Reshaping a minibinder for an HPF/RaiA family protein

The starting design is a helical minibinder of 70 residues, set against an HPF/RaiA family ribosome-associated protein from unclassified Desulfobulbaceae. Nothing here is measured in a lab: structures and outcomes are all computed.

Target: MSTDIKWGSSSFNGRSKHIISQQMQIFLLRYRAFIMRVRVRFSDVNGPKGGLDKRCMVIAKLRSTGGEITIQSKGIDYLEVFQSSFERLIRSLQRETTKQRQKPIRINRRGQS

Starting binder: QLSFLFRKFFDKFFGPDFLPDLLELMKEKGFSKERIDYVEKNFREAERKYRENPDSIGPLLEIISDVLNQ

Structure prediction before any mutation:
Amino acid sequence: MSTDIKWGSSSFNGRSKHIISQQMQIFLLRYRAFIMRVRVRFSDVNGPKGGLDKRCMVIAKLRSTGGEITIQSKGIDYLEVFQSSFERLIRSLQRETTKQRQKPIRINRRGQS
Amino acid sequence: QLSFLFRKFFDKFFGPDFLPDLLELMKEKGFSKERIDYVEKNFREAERKYRENPDSIGPLLEIISDVLNQ
Repeated sequence: MSTDIKWGSSSFNGRSKHIISQQMQIFLLRYRAFIMRVRVRFSDVNGPKGGLDKRCMVIAKLRSTGGEITIQSKGIDYLEVFQSSFERLIRSLQRETTKQRQKPIRINRRGQS
Repeated sequence: QLSFLFRKFFDKFFGPDFLPDLLELMKEKGFSKERIDYVEKNFREAERKYRENPDSIGPLLEIISDVLNQ
């Protein structure tokens, strides 16, 4: 699994960048075998005018399906939107990996008959 | 502040499978069995202390950080 963070115009200091990078690795530890790459982008959408204008976009490219999961969160604090984005990413990964671990399913499964 | 946010996250996303996943990562990185056993022991002790007192999450974070930064 490869990772890439684009900090954008955010004013994260070095400690905060380290903490975010560490939290990302922790969030994705269980799913590292299912992910080809994760890209994170921070931005300030409306800057001077906007209250809830910090954005975190997360794009995860999956190994098994070749598909991508895209999550965006907005808020007033970059760490908060980062954690919200990764919480949502983890839920999407849980759903994807649960489907892959189930037996090939039938619409007419014997449990429904 | 950051400890508080990590604590909320840890309780929500770290279940009984977190330590097994961490130890498997250590195997993938080529850690010795002795070092893996040491981390397992210290993690379980730090987790027990954290469950008794949530303000004591620091040792858990140190163990995780040490594995991730190798």

On the binder's first helix, F6, F9, F13 and F14 cover target Q23, I26, F27, E87 and I90, and K12 pairs with target E87. The second helix lies along target L29, its acidic residues pairing with target R30 and R32. The fourth meets target Q22, Q25 and I26. Every swap is in the binder, and each mutant is compared with the working design, the best so far.

Q: Does F13I leave predicted affinity intact?

A: No, predicted affinity drops. Binder F13 rests on target E87 and I90, and a shorter, branched isoleucine may cover them less well. The mutant cannot be placed reliably, so that is a guess.

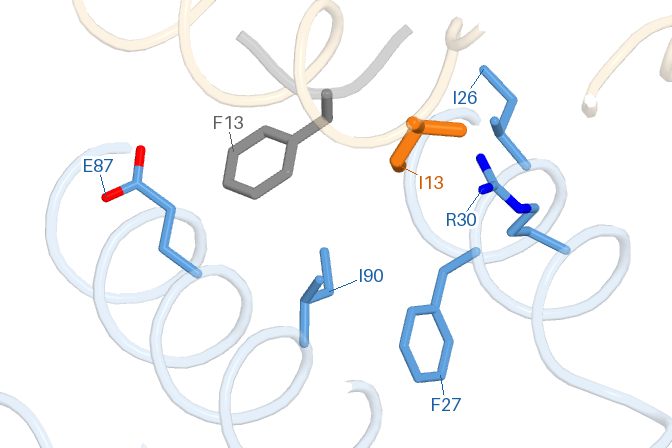
F13I near target I26, F27, R30, E87 and I90, with the old side chain gray, the new one orange and target residues blue. These views use one predicted model apiece and draw its polar contacts as dashes; only those that persist from model to model count as bonds in the text.

Q: Do K12M, F18Q and L25Y favour or disfavour predicted binding?

A: They disfavour it in the model. The swaps remove the charge that pairs with target E87, put a polar group where a ring covered target I26 and L29, and enlarge the residue beside target R32. With no dependable pose, the cause stays open.

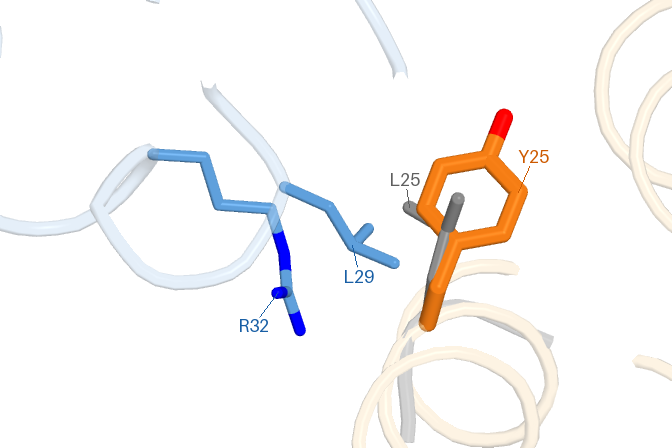
L25Y by target L29 and R32, with the mutant laid onto the earlier design's pose.

Q: What happens to predicted affinity when L5R, L25Y and S65M go in?

A: Predicted affinity rises sharply. Binder position 5 moves from target L79 to Q83, and Y25 keeps leucine's contacts with target L29 and R32. M65 trades serine's hydrogen bond to target Q22 for packing on Q22 and I26, plausibly helped by its length. Binder F13 gains a backbone hydrogen bond to target R30, though binder D17 loses its salt bridge there. No swap can take sole credit, and all three carry forward.

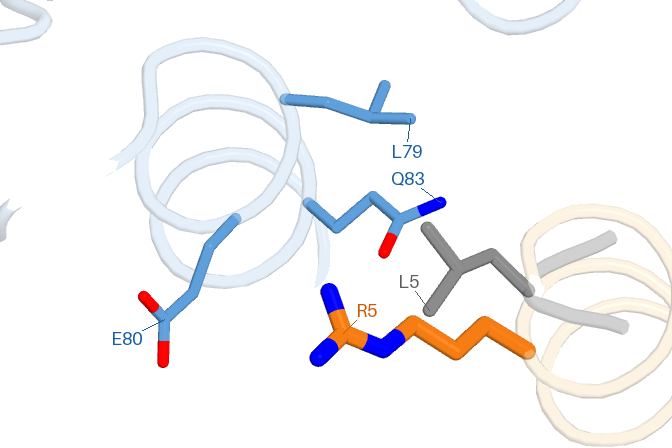
L5R near target L79, E80 and Q83.

Q: Any predicted binding penalty from F9M with F18L?

A: None; the model gives a bonus, and both join the working design. Flexible M9 keeps the ring's contacts with target F27 and E87 and adds Q83. L18 gives up target I26 and only grazes L29 and R30. Binder R5 now forms a hydrogen bond to target S84 and a salt bridge with E87, so part of the benefit may be indirect.

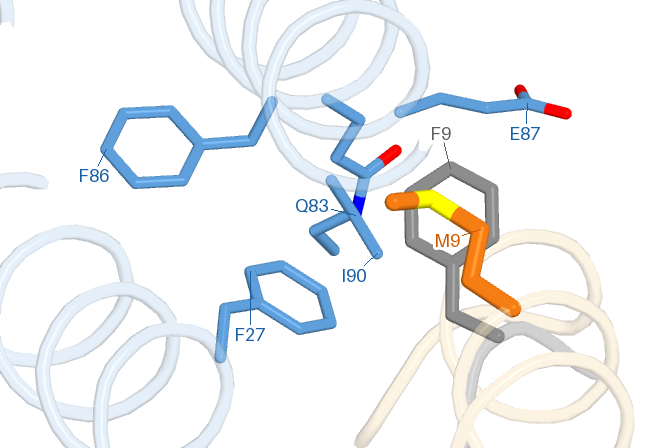
F9M among target F27, Q83, F86, E87 and I90.

Q: Does L68H compromise predicted binding?

A: Yes, the prediction worsens. Histidine keeps leucine's contact with target Q25 and adds L29, but binder R5 loses its hydrogen bond to target S84. A polar ring may suit this partly greasy spot less well than leucine.

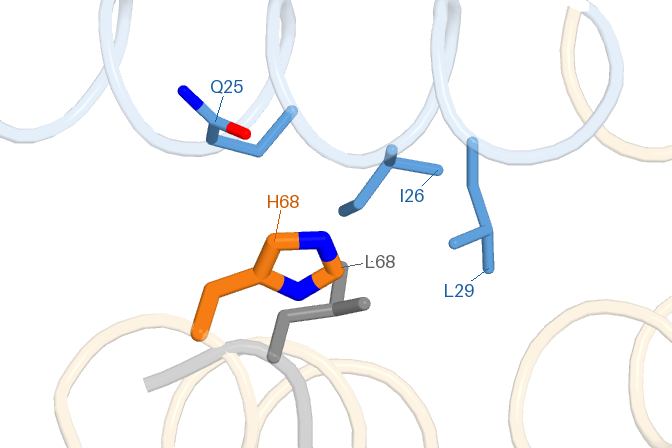
L68H beside target Q25, I26 and L29.

Q: Are F6S and M65L bad news for predicted binding?

A: Yes, predicted binding suffers badly. Binder F6 packs against target Q23 and F27, whereas little serine only brushes Q23 and Q83. L65 keeps target Q22 and I26 but misses Q25, and binder R5 lets go of target S84. Lost packing is a likely cause, though either swap could be responsible.

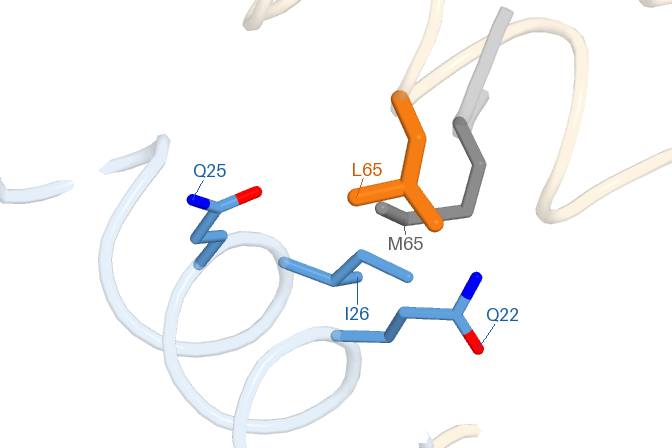
M65L against target Q22, Q25 and I26.

Q: Does predicted affinity survive E24V, E28R and M65L intact?

A: No, it drops in the model. V24 loses a faint contact with target R32. R28 replaces the salt bridge to that arginine with a like charge, and merely skims target A33. L65 again misses target Q25. The charge reversal is a plausible culprit, but it is not tested alone.

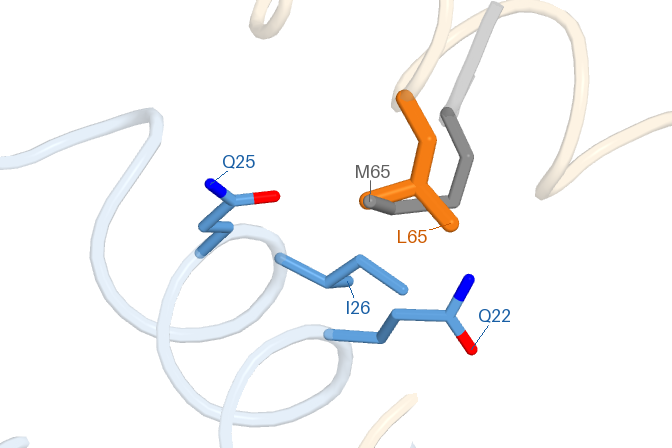
M65L with target Q22, Q25 and I26 nearby.

Q: Are F6T, F10Y and K12M expected to favour binding or disfavour it?

A: They are expected to disfavour it. T6 loses the ring's packing on target Q23 and F27, and position 10 shifts from target I26 to Q23. M12 removes a positive charge near target R91 and packs on E87 and I90. That looks helpful, but binder F13 loses target E87 and R91, and the swaps' effects cannot be separated.

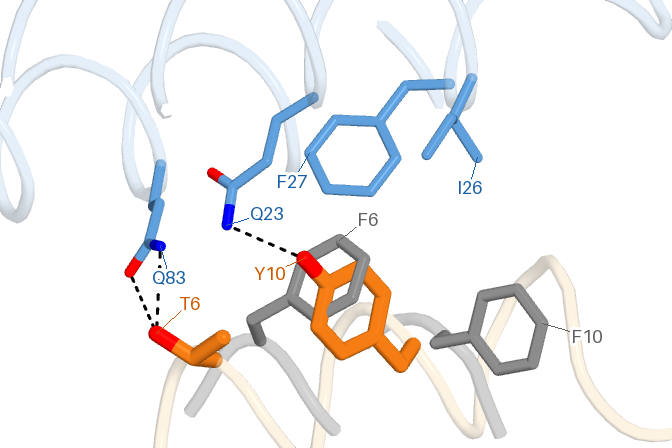
F6T and F10Y near target Q23, I26, F27 and Q83.

Q: What does K8R do to predicted affinity?

A: Predicted affinity holds steady. The charge is unchanged and neither side chain has a lasting contact with the target. The working design keeps K8.

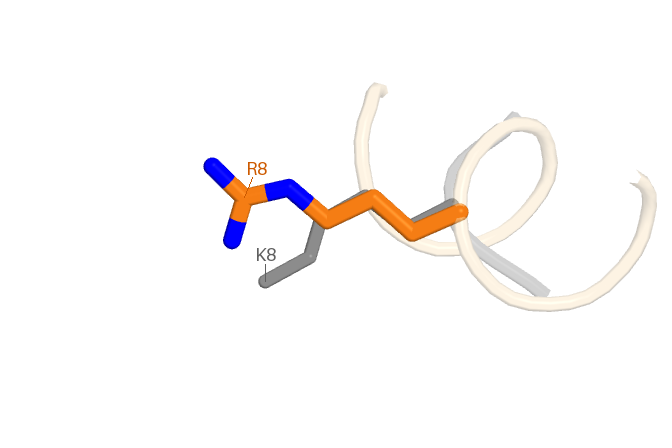
K8R, with no target residue close enough to draw.

Q: Is a binding penalty predicted for F6Y with Y25F?

A: Yes, the model gives a penalty. One ring gains a hydroxyl and the other loses one, yet Y6 still meets target Q23 and F27, and F25 still meets L29 and R32. Binder R5 loses its hydrogen bond to target S84 and binder F14 leaves target R30, but the contacts don't show which swap is responsible.

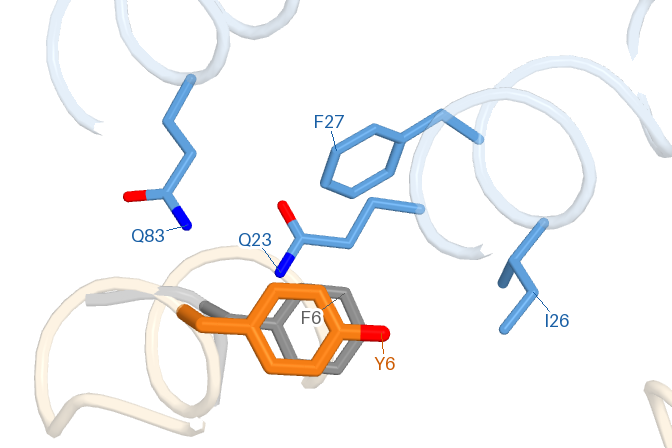
F6Y near target Q23, I26, F27 and Q83.

Q: Does F10Y compromise predicted binding relative to the working design?

A: No, it is a predicted improvement, and it carries forward. Binder F10 packs on target I26, while Y10 has no consistent target contact, so the contacts don't explain the gain. This swap was also in an earlier losing trio, a reminder that a group's result says little about each member.

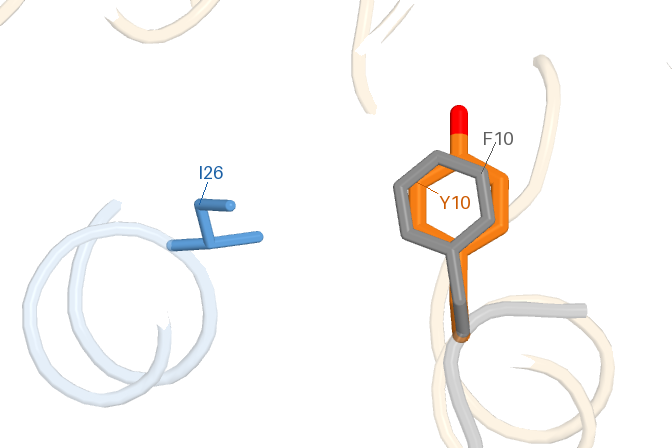
F10Y near target I26.

Q: Is R5A bad news for binding in the model?

A: Yes, predicted binding falls steeply. Binder R5 lies along target Q83 and S84, hydrogen bonds to S84 and forms a salt bridge with E87. Alanine retains just a light touch on Q83. This polar, acidic patch appears to reward arginine's reach and charge.

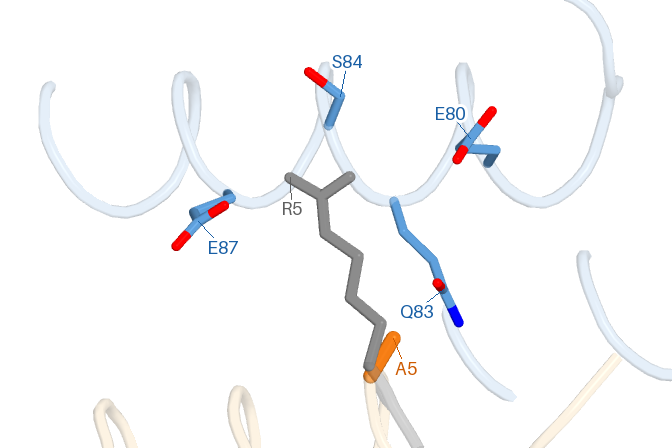
R5A facing target E80, Q83, S84 and E87.

Q: Do F4P and D21V leave predicted affinity intact?

A: No, predicted affinity drops a long way. Valine keeps aspartate's packing on target L29 and R30 but cannot form its salt bridges with R30 and R110, and the backbone hydrogen bonds to R30 rearrange. Position 4 makes no stable target contact either way, yet proline could disturb the first helix. Either swap may contribute.

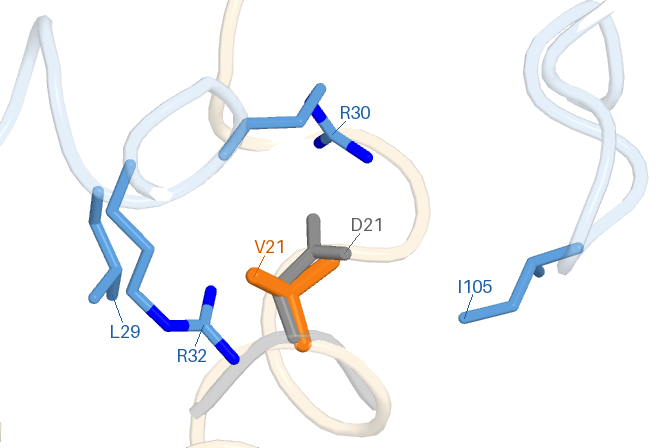
D21V near target L29, R30, R32 and I105, with the old binder laid onto the new pose.

Q: Do F6N and F13L together favour or disfavour predicted binding?

A: Neither, according to the model, and the working design stays. The pose shifts, however. N6 gives up the ring's packing on target Q23, I26 and F27 and hydrogen bonds to Q83. Position 13 leaves target R30, E87, I90, R91 and Q94, and its leucine takes over the patch F6 vacated, which may compensate.

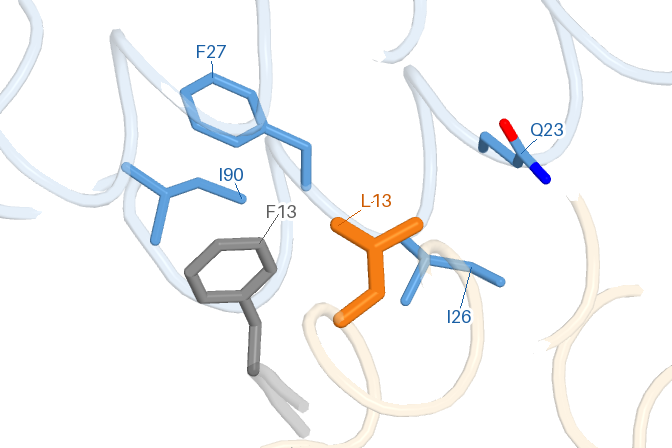
F13L near target Q23, I26, F27 and I90, with the old binder laid onto the new pose.

Q: What happens to predicted affinity with F6N alone?

A: Predicted affinity falls heavily. Asparagine hydrogen bonds to target Q23 but gives up the packing on I26 and F27, and binder F14 loses target R30 and I90. This patch seems to need hydrophobic cover, which L13 supplied in the shifted pose.

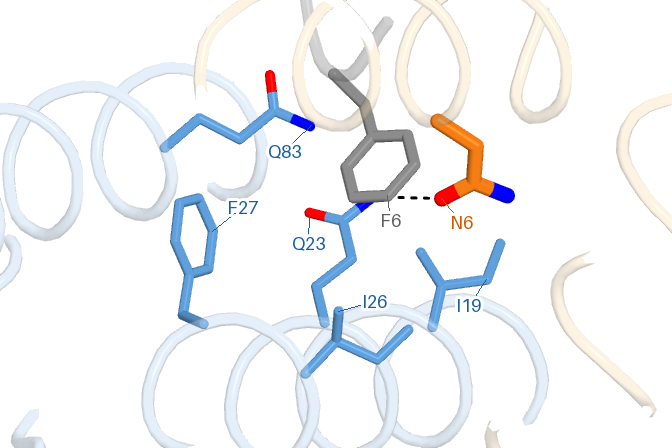
F6N among target I19, Q23, I26, F27 and Q83.

Q: Any predicted penalty from F6Y with D21E?

A: Yes, a large one in the model. Y6 keeps target Q23 but loses I26 and F27. The longer E21 still pairs with target R30, but trades R110 for R32 and leaves L29. Both swaps are conservative, which suggests that exact fit matters at one or both positions.

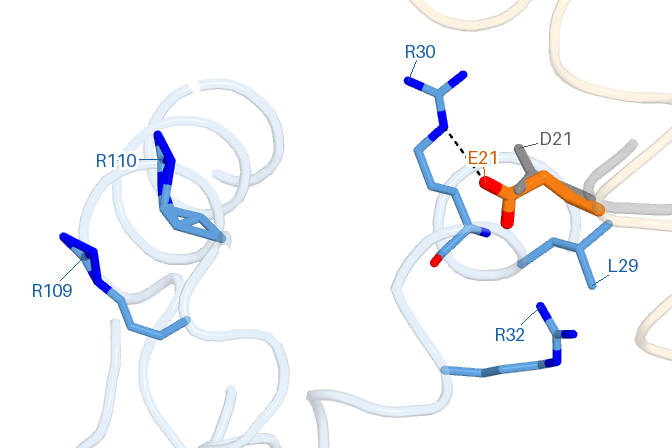
D21E among target L29, R30, R32, R109 and R110.

Q: Does K8R compromise predicted binding now that the working design has Y10?

A: No, it matches the working design in the prediction. Again neither lysine nor arginine stays in touch with the target, and K8 remains.

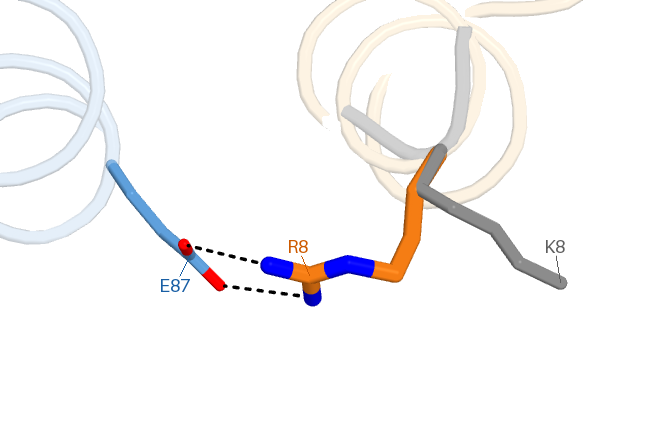
K8R near target E87.

Q: Is F13L alone bad news for predicted binding?

A: Yes, predicted binding suffers. Leucine packs on target F27 and I90, but loses the ring's contacts with E87, R91 and Q94 and the backbone hydrogen bond to R30. With F6 in place, position 13 appears to need phenylalanine's broad reach.

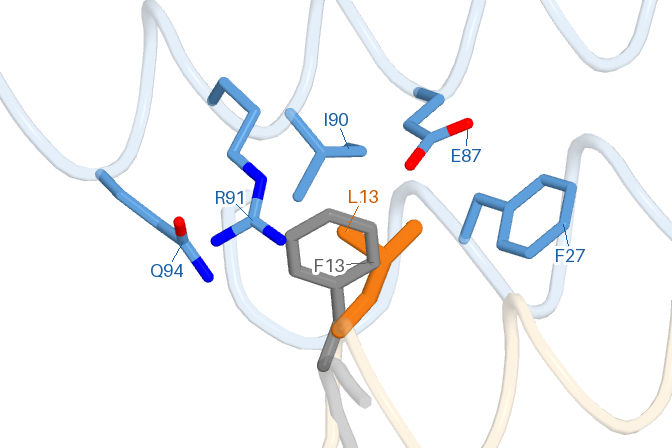
F13L near target F27, E87, I90, R91 and Q94.

The best design overall carries L5R, F9M, F10Y, F18L, L25Y and S65M. It is predicted to bind far better than the start, with a confidently modelled interface.

Final binder: QLSFRFRKMYDKFFGPDLLPDLLEYMKEKGFSKERIDYVEKNFREAERKYRENPDSIGPLLEIIMDVLNQ

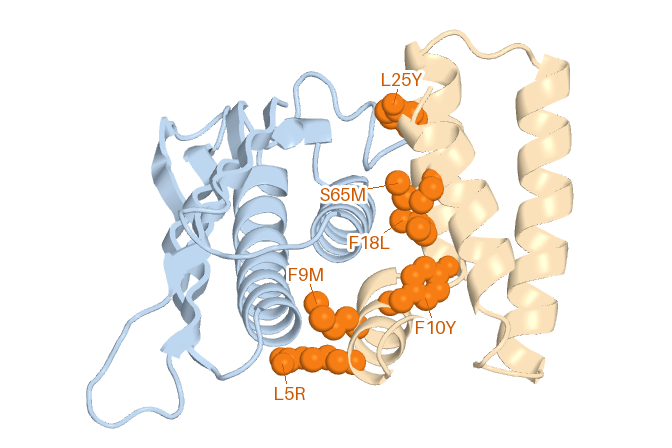
The final complex, with the target pale blue, the binder pale orange and side chains that differ from the start as orange spheres.

For this target, the predictions favor hydrophobic cover bordered by matching charges. Single swaps support arginine at binder position 5 for target S84 and E87, phenylalanine at 6 for Q23, I26 and F27, and phenylalanine at 13 for E87, I90, R91 and Q94. They also prefer leucine to histidine at 68, and tyrosine to phenylalanine at 10, for reasons the contacts leave unclear.

Grouped swaps give weaker support to binder M9 against target F27, Y25 against L29 and R32, M65 across Q22, Q25 and I26, and the acids D21 and E28 facing the target's arginines. The predictions argue against shortening binder R5, losing those acids, or replacing the ring at 6 or 13 on its own. They tolerate replacing both rings with N6 and L13, but in a shifted pose and with no gain.